A helical minibinder against Corallococcus thiamine phosphate synthase

An arginine with an aspartate close on either side sits in a loop of Corallococcus thiamine phosphate synthase, an enzyme of vitamin B1 synthesis. Around it, helices and loops mix leucines and prolines with further charged side chains. A 72-residue minibinder is set against this surface. Every structure and every judgment of binding below is computed, not measured.

The target: MNVPPRPALPRGPYLLCDDSLRPELSLVEKAERLLAGGARVLQLRMKHTPPREALAAARAVVARCRQAGALCLLNDRVDLALLADAHGVHVGDEDLPPEAARELLGPGRLVGVTARGTEGALAALAATGAHGAAVVSDALLAQDIAERVRLLAEAFDRGARGTSLETG

The starting binder: MSEEERERKRRLIRRVALKAAEIYKESERKGVSEEERAEIMFKFYNITKEIKKNDLSDEEVQRKIDEAWALL

A model of the two together, with the target as the first chain:
Amino acid sequence: MNVPPRPALPRGPYLLCDDSLRPELSLVEKAERLLAGGARVLQLRMKHTPPREALAAARAVVARCRQAGALCLLNDRVDLALLADAHGVHVGDEDLPPEAARELLGPGRLVGVTARGTEGALAALAATGAHGAAVVSDALLAQDIAERVRLLAEAFDRGARGTSLETG
Amino acid sequence: MSEEERERKRRLIRRVALKAAEIYKESERKGVSEEERAEIMFKFYNITKEIKKNDLSDEEVQRKIDEAWALL
């Protein structure tokens, strides 16, 4: 019996698709603009979306990411990640602990964590054997979100300063 | 909060996550509607938030798990 392969994490900026910023744009519109700019990993963060709407929103964003060949990680909501068939979750200090997320998701989905300080960043990278990816949360504030993402992706490529998200 | 309390909460949350994984598979196998599956899974998610926010006893957590399972 084969364990399903975990998706490979593409290099590039890890962009936040958030329901708290630019509330005049739907989550799907935000995702589309981030993807049009070249985003390859989105973190969907729903702090204010009503529970009855959250699954449908998650499914719509995941579908757009799949259509673009990008990964969608849900913030905290492992339950929605399973129901929407997202590529994984991202958890911070106030969210579900990573080991609990791993237990719920199983081996085939990604669990991303927020690196804390130099020691935290090194510990996360050492545990995975991979470089962390920069998480960019303010791209949604730009007038032209797609252009901002493109500029961030170009800057990331030029800098080669290299962080990678956990792949293990 | 003490290190012992933090570790106890993490252990309880992990127990909830394991049960949530079990009910996720069982609800799919039984063909439960998507709406019902979402409600059940959301209840498990909320238990994890309650453990972080409150000082629930092991017995209170187990009761909440059992109540969520009973919805299946």

The binder's first helix lies along the target's P97 to L104 and reaches L82, while its second faces the loop carrying D76 and R77. Each trial makes swaps in the parent, the best design so far, and is compared with it.

Trial 1 makes four swaps in the first helix: R10H, R14E, L18Y and A21E. In the parent, R10 and R14 form salt bridges with the target's E99 and E103, L18 rests on E103, and A21 on L104. The variant is predicted to bind far worse. Its pose shifts and both bridges disappear, although Y18 hydrogen-bonds to the target's E103. Trading positive charges for negative ones beside an acidic helix is the likely cost.

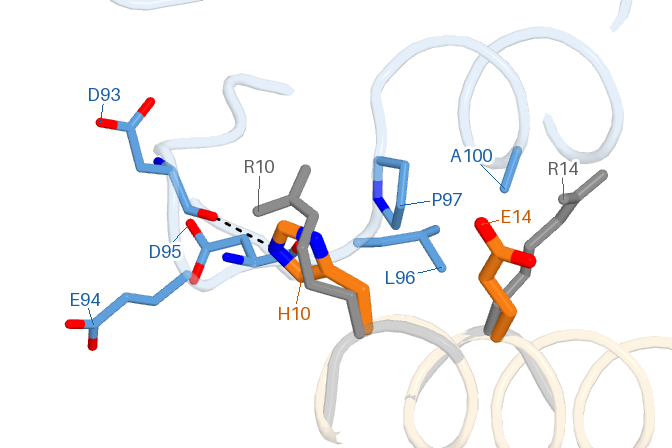
R14E and R10H near the target's D93 to P97 and A100, with the old binder laid onto the new pose; old side chains are gray, new ones orange and target residues blue. Only one of the repeated predictions is pictured each time, with dashes for its possible hydrogen bonds; the text counts only contacts that most of the models share.

Trial 2 pairs R10Q with M41R. R10 lies on the target's P97 as well as pairing with E99, and M41, in the second helix, touches the target's L83. Predicted affinity is far lower. No reliable pose emerges, so the cause is a guess: one swap removes a charge pair, and the other brings a charge up to a hydrophobic leucine.

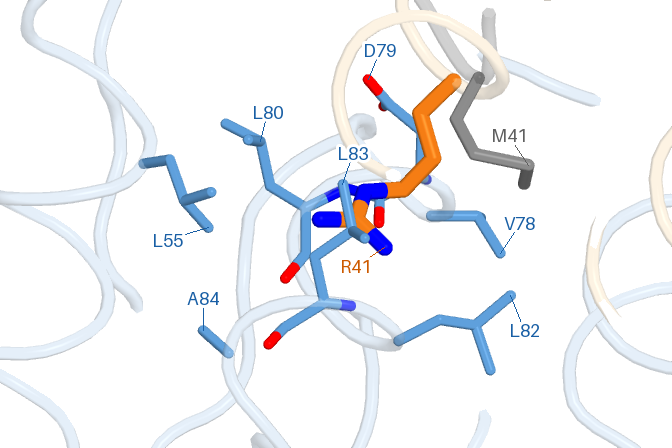
M41R near the target's L55 and L80 to A84, with the variant laid onto the earlier pose.

Trial 3 combines R14A and A21E, at the binder positions that meet the target's E103 and L104, respectively. It ranks far lower, and the binder cannot be placed with confidence. Alanine cannot pair with the target's E103, and the added glutamate may repel it.

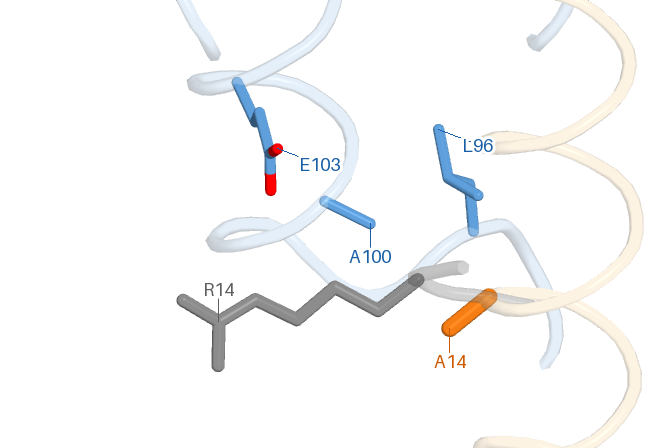
R14A beside the target's L96, A100 and E103.

In trial 4, A17R and L18M replace neighbors that rest on the target's A100 and E103. The design is predicted to bind much worse. It takes a different pose, with R17 bridging to the target's D76 but close to the like charge of R77, and M18 on L96 and A100. Arginine probably cannot fit where alanine sat.

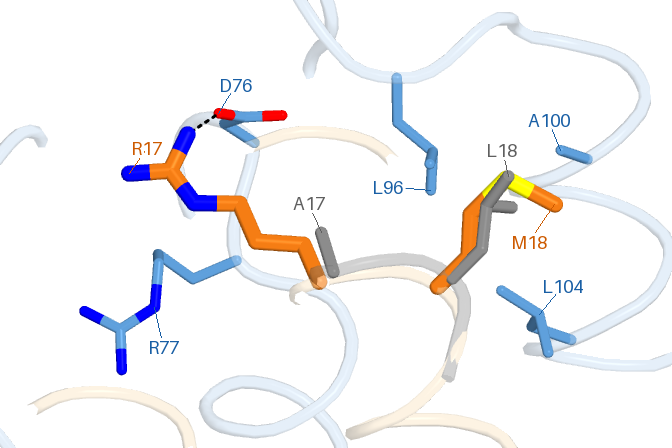
A17R and L18M near the target's D76, R77, L96 and A100, with the old binder laid onto the new pose.

Trial 5 brings R10Q, E34D, R37M and Y45N. R10 and E34 pair with the target's E99 and R59, R37 grazes L83, and Y45 covers the target's D76, R77 and D79, hydrogen-bonding to D76. Predicted affinity falls steeply. In a shifted pose, D34 keeps its bridge and M37 settles on the target's L83, but Q10 loses E99 and N45 retains only R77. The missing charge and the missing ring are both plausible causes.

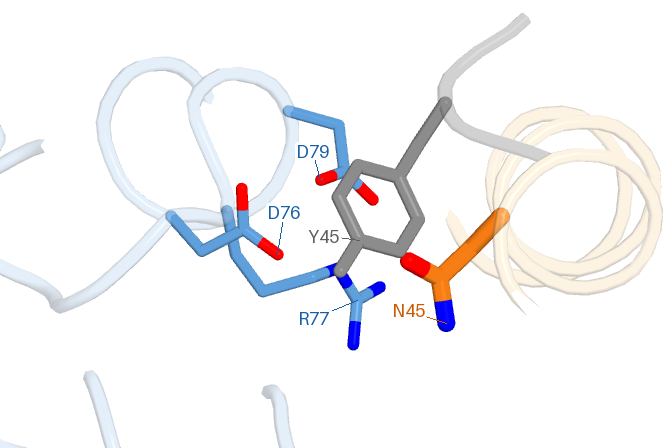
Y45N beside the target's D76, R77 and D79.

Trial 6 tests I13M and K30R in the first helix. I13 touches the target's P97, and K30 has no lasting contact. This design is predicted to bind better and becomes the parent. M13 reaches the target's L96 as well as P97, the binder's E35 now meets the target's R52, and R30 stays off the interface. Flexible, unbranched methionine may follow the hydrophobic loop more closely, though it is not tested alone.

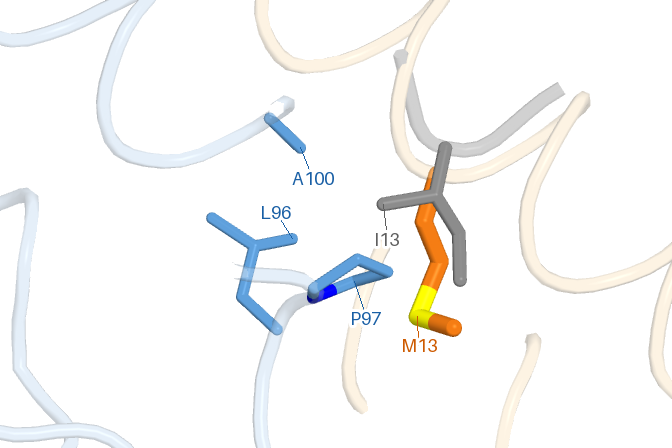
I13M beside the target's L96, P97 and A100.

Trial 7 applies R8E, A21K, E35D and K49Q. R8 is clear of the target, while A21 touches its L104, E35 its R52, and K49, now only faintly, its D76. Predicted affinity is higher, and all four swaps pass into the new parent. K21 forms a salt bridge with the target's E103, which the binder's R14 gives up as it moves against E99. D35 gains a salt bridge and a backbone hydrogen bond with the target's R52, while E8 and Q49 contribute little or no contact. Better charge pairing may explain the gain, but no single swap can claim it.

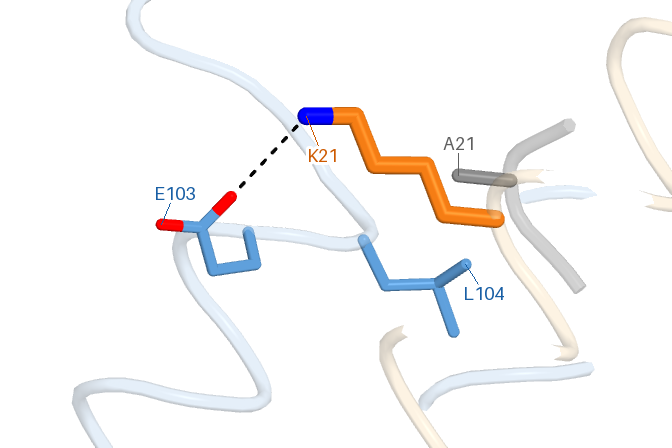
A21K beside the target's E103 and L104.

Trial 8 takes D35E and F42L. D35 holds the target's R52, and in this parent F42 nestles among the target's P51, R52, L55 and L83. The variant ranks lower. L42 makes only glancing contacts, and both E35 and the binder's E39 lose the target's R52. Leucine may be too small to replace the ring, with the neighboring charge pairs loosening as well.

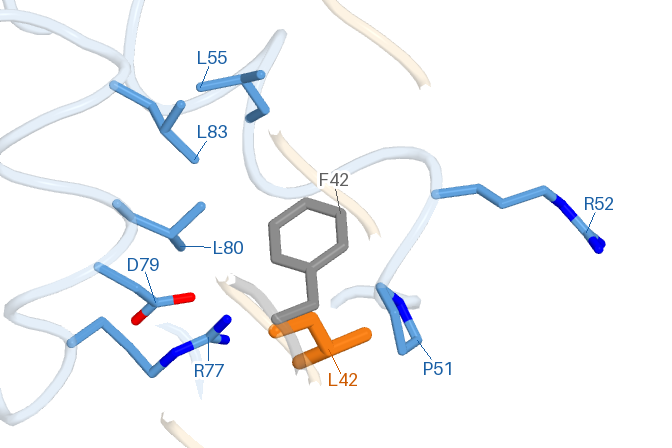
F42L among the target's P51, R52, L55 and L83.

Trial 9 joins K21A to Y45H, changing the binder's partners for the target's E103 and for its D76 loop. Predicted affinity is about the same, and the parent stays. A21 returns to the target's L104 while the binder's R14 resumes its bridge to E103, so the two basic residues appear able to cover for each other. H45 lies on the target's R77 and D79 and hydrogen-bonds to R77, suggesting that another flat ring can serve.

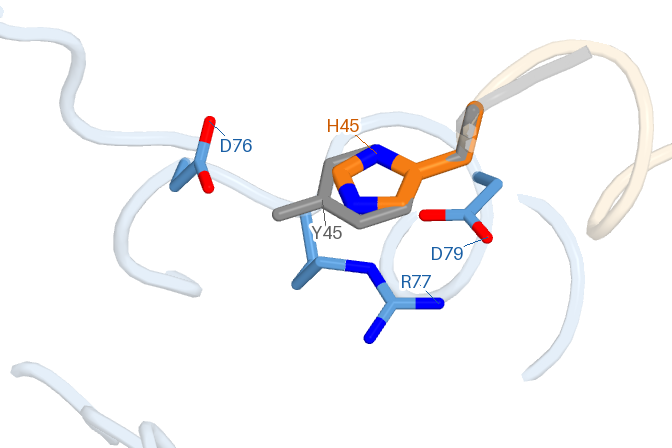
Y45H beside the target's D76, R77 and D79.

In trial 10 the swaps are K21R, at the bridge to the target's E103, and F42E, in the patch around its L55 and L83. The design is predicted to bind worse. R21 hydrogen-bonds to the backbone of the target's L104 and L105 but approaches the positive R109. E42 hardly engages, and the binder's D35 lets go of the target's R52. A carboxylate probably suits this largely hydrophobic patch poorly.

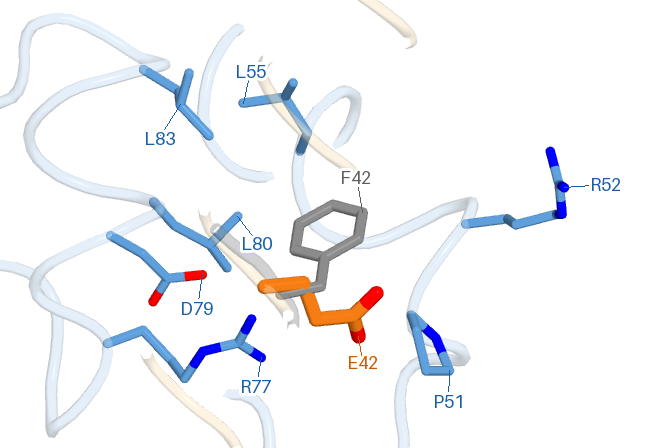
F42E among the target's P51, R52, L55 and L83.

Trial 11 enlarges two residues through A20L and E34Y. A20 only brushes the target's L104, and E34 its R59. The variant ranks level with the parent and is not kept. L20 packs against the target's L104, and Y34 spreads over L55, R59 and L83, hydrogen-bonding to the L83 backbone. These gains may be offset by the loss of contact between the binder's A17 and the target's A100, and of K21's salt bridge.

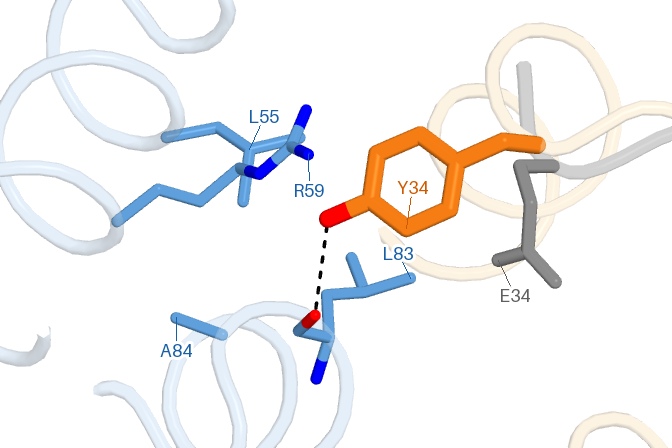
E34Y beside the target's L55, R59, L83 and A84.

Trial 12 carries R30K, Y45F, T48V and A68V. R30 and the third helix's A68 lie away from the target, Y45 hydrogen-bonds to its D76, and T48 skims its L96. Predicted affinity is essentially unchanged, so the parent stands. F45 covers the same target residues without the hydrogen bond, and V48 rests on the target's L96. The ring seems to matter more than its hydroxyl.

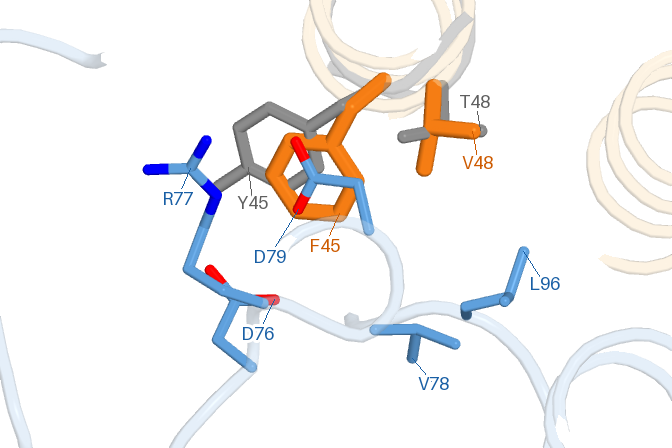
Y45F and T48V beside the target's D76 to D79 and L96.

Trial 13 puts leucine at two positions with A17L and Y45L. A17 sits against the target's L96 and A100, and Y45 across its D76 loop. The result ranks far lower. The pose shifts, L17 just grazes the target's L104, L45 keeps only D79, and the binder's M13 leaves the target's L96 and P97. Leucine may be too bulky at the first position and the wrong shape at the second.

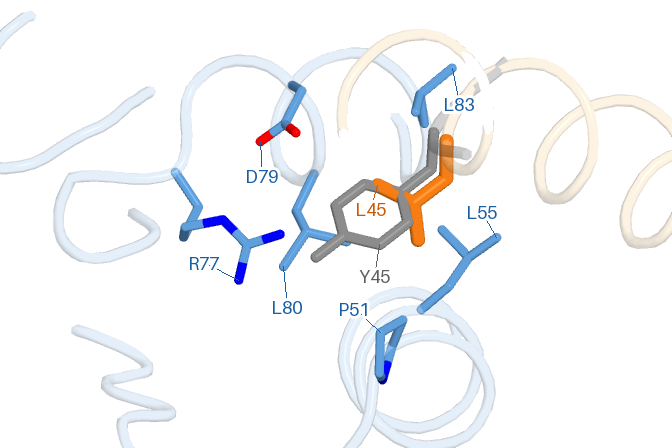
Y45L near the target's R77, D79 and L80, with the old binder laid onto the new pose.

Trial 14 combines R10K, F42I, Y45F and T48V. R10 meets the target's P97 and E99, F42 its L55 patch, Y45 its D76 loop, and T48, lightly, its L96. Predicted affinity is lower. K10 loses the bridge to the target's E99, I42 touches P51, L80 and L83 but not R52 or L55, F45 moves to V78, D79 and L104, and V48 loses contact. Since Y45F and T48V were tolerated in trial 12, suspicion falls on the other two swaps.

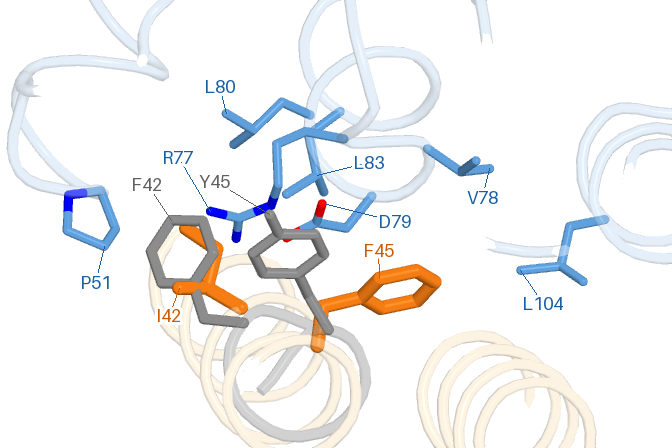
F42I and Y45F near the target's P51, R77 to L80, L83 and L104.

Trial 15 makes R14Q, Y24T, E34R and F42V. R14 rests on the target's E99 and A100, Y24 on its L82 and F42 in its L55 patch, while E34 is at the fringe of its R59. The design is predicted to bind far worse. The pose slides, leaving Q14 and T24 with marginal contacts, R34 with none that last, and V42 on the target's D79 and L83. Shrinking three interface side chains together probably leaves too little to hold the helices in register.

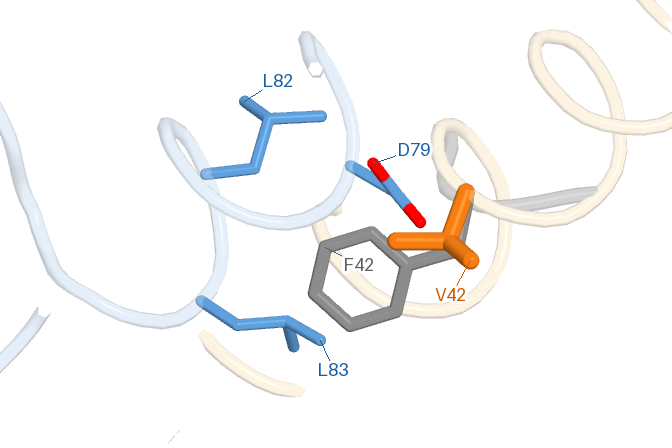
F42V near the target's D79, L82 and L83, with the old binder laid onto the new pose.

Trial 16 pairs F42H with K52G. Along the second helix from F42 and its hydrophobic patch, the binder's K52 touches the target's E94 and bridges to D95. Predicted affinity drops sharply. H42 hydrogen-bonds to the target's R77 instead of filling the patch, G52 makes no stable contact, and the binder's D35 loses the target's R52. A polar ring seems a poor substitute here, and glycine both removes a charge pair and tends to weaken a helix.

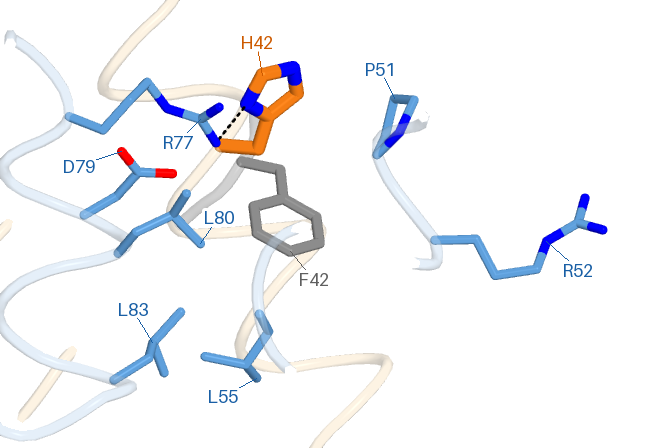
F42H among the target's P51, R52, L55, R77 and L83.

Trial 17 introduces A17P, K21H, D35E and E39D. A17 touches the target's L96 and A100, K21 pairs with its E103, and D35 and E39 both pair with its R52. The variant ranks much lower. P17 keeps alanine's contacts and D39 its bridge, but H21 and E35 lose theirs. Those losses may contribute, as may strain from a proline within the helix, which the contacts would not reveal.

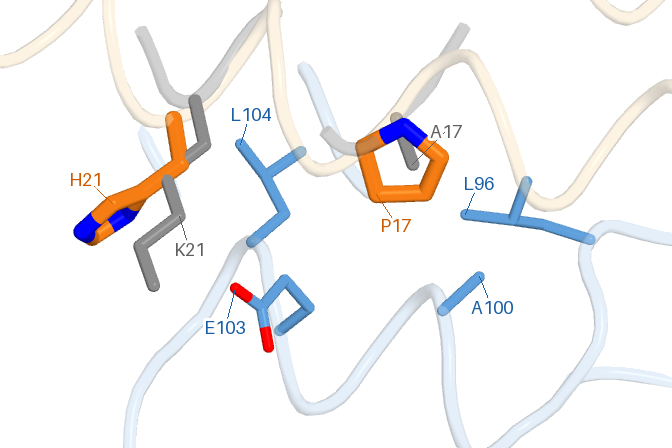
A17P and K21H beside the target's L96, A100, E103 and L104.

Trial 18 makes M13W, A17S, F42S and Q49I. M13 and A17 cover the target's L96, P97 and A100, F42 fills its L55 patch, and Q49 brushes its D76. This design is predicted to bind much worse. In a shifted pose, W13 lies on the target's P97 and A100, S17 moves to E103 and L104, and I49 finds L96, while S42 scarcely touches anything. Emptying the patch is a likely cost, and bulky tryptophan may help displace the first helix.

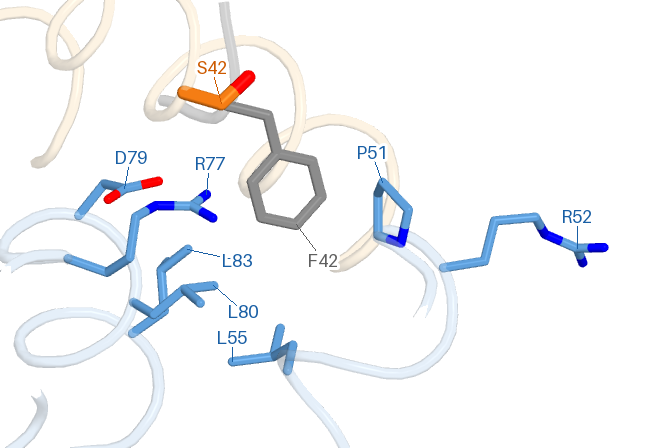
F42S among the target's P51, R52, L55 and L83.

The best design overall is that of trial 7, carrying R8E, I13M, A21K, K30R, E35D and K49Q. It ranks far higher than the start, and its interface is predicted with confidence.

Its sequence: MSEEEREEKRRLMRRVALKAKEIYKESERRGVSEDERAEIMFKFYNITQEIKKNDLSDEEVQRKIDEAWALL

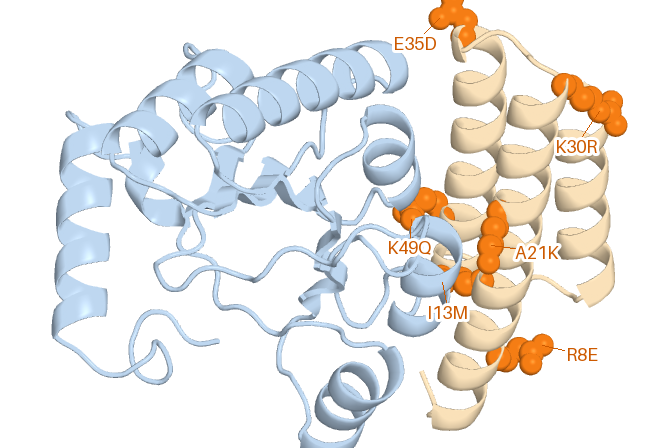
The whole final complex, with the target pale blue, the binder pale orange and side chains that differ from the start as orange spheres.

Because swaps always came in groups, what this target wants is inferred from recurring patterns. On the binder's first helix, the predictions favor methionine at 13 and a small alanine at 17 against the target's L96, P97 and A100. They also favor positive charge toward the target's E99 and E103, with arginine at 10 and 14. Position 21 accepts lysine or alanine, while designs with glutamate there rank far lower. The binder's L18 and Y24 complete this face, on the target's E103 and L82.

On the second helix, the predictions favor phenylalanine at 42 among the target's P51, R52, L55 and L83, since every design that replaces it ranks lower. Position 45 needs a flat ring over the target's R77 and D79, and tyrosine, phenylalanine and histidine can each serve. Around these rings, the favored design has D35 and E39 pairing with the target's R52, M41 on its L83 and L104, and lysine at 52 pairing with its D95. The things to avoid are bulk or proline at 17, aliphatic or polar replacements at 42, loss of the ring at 45, and acids facing the target's acidic helix.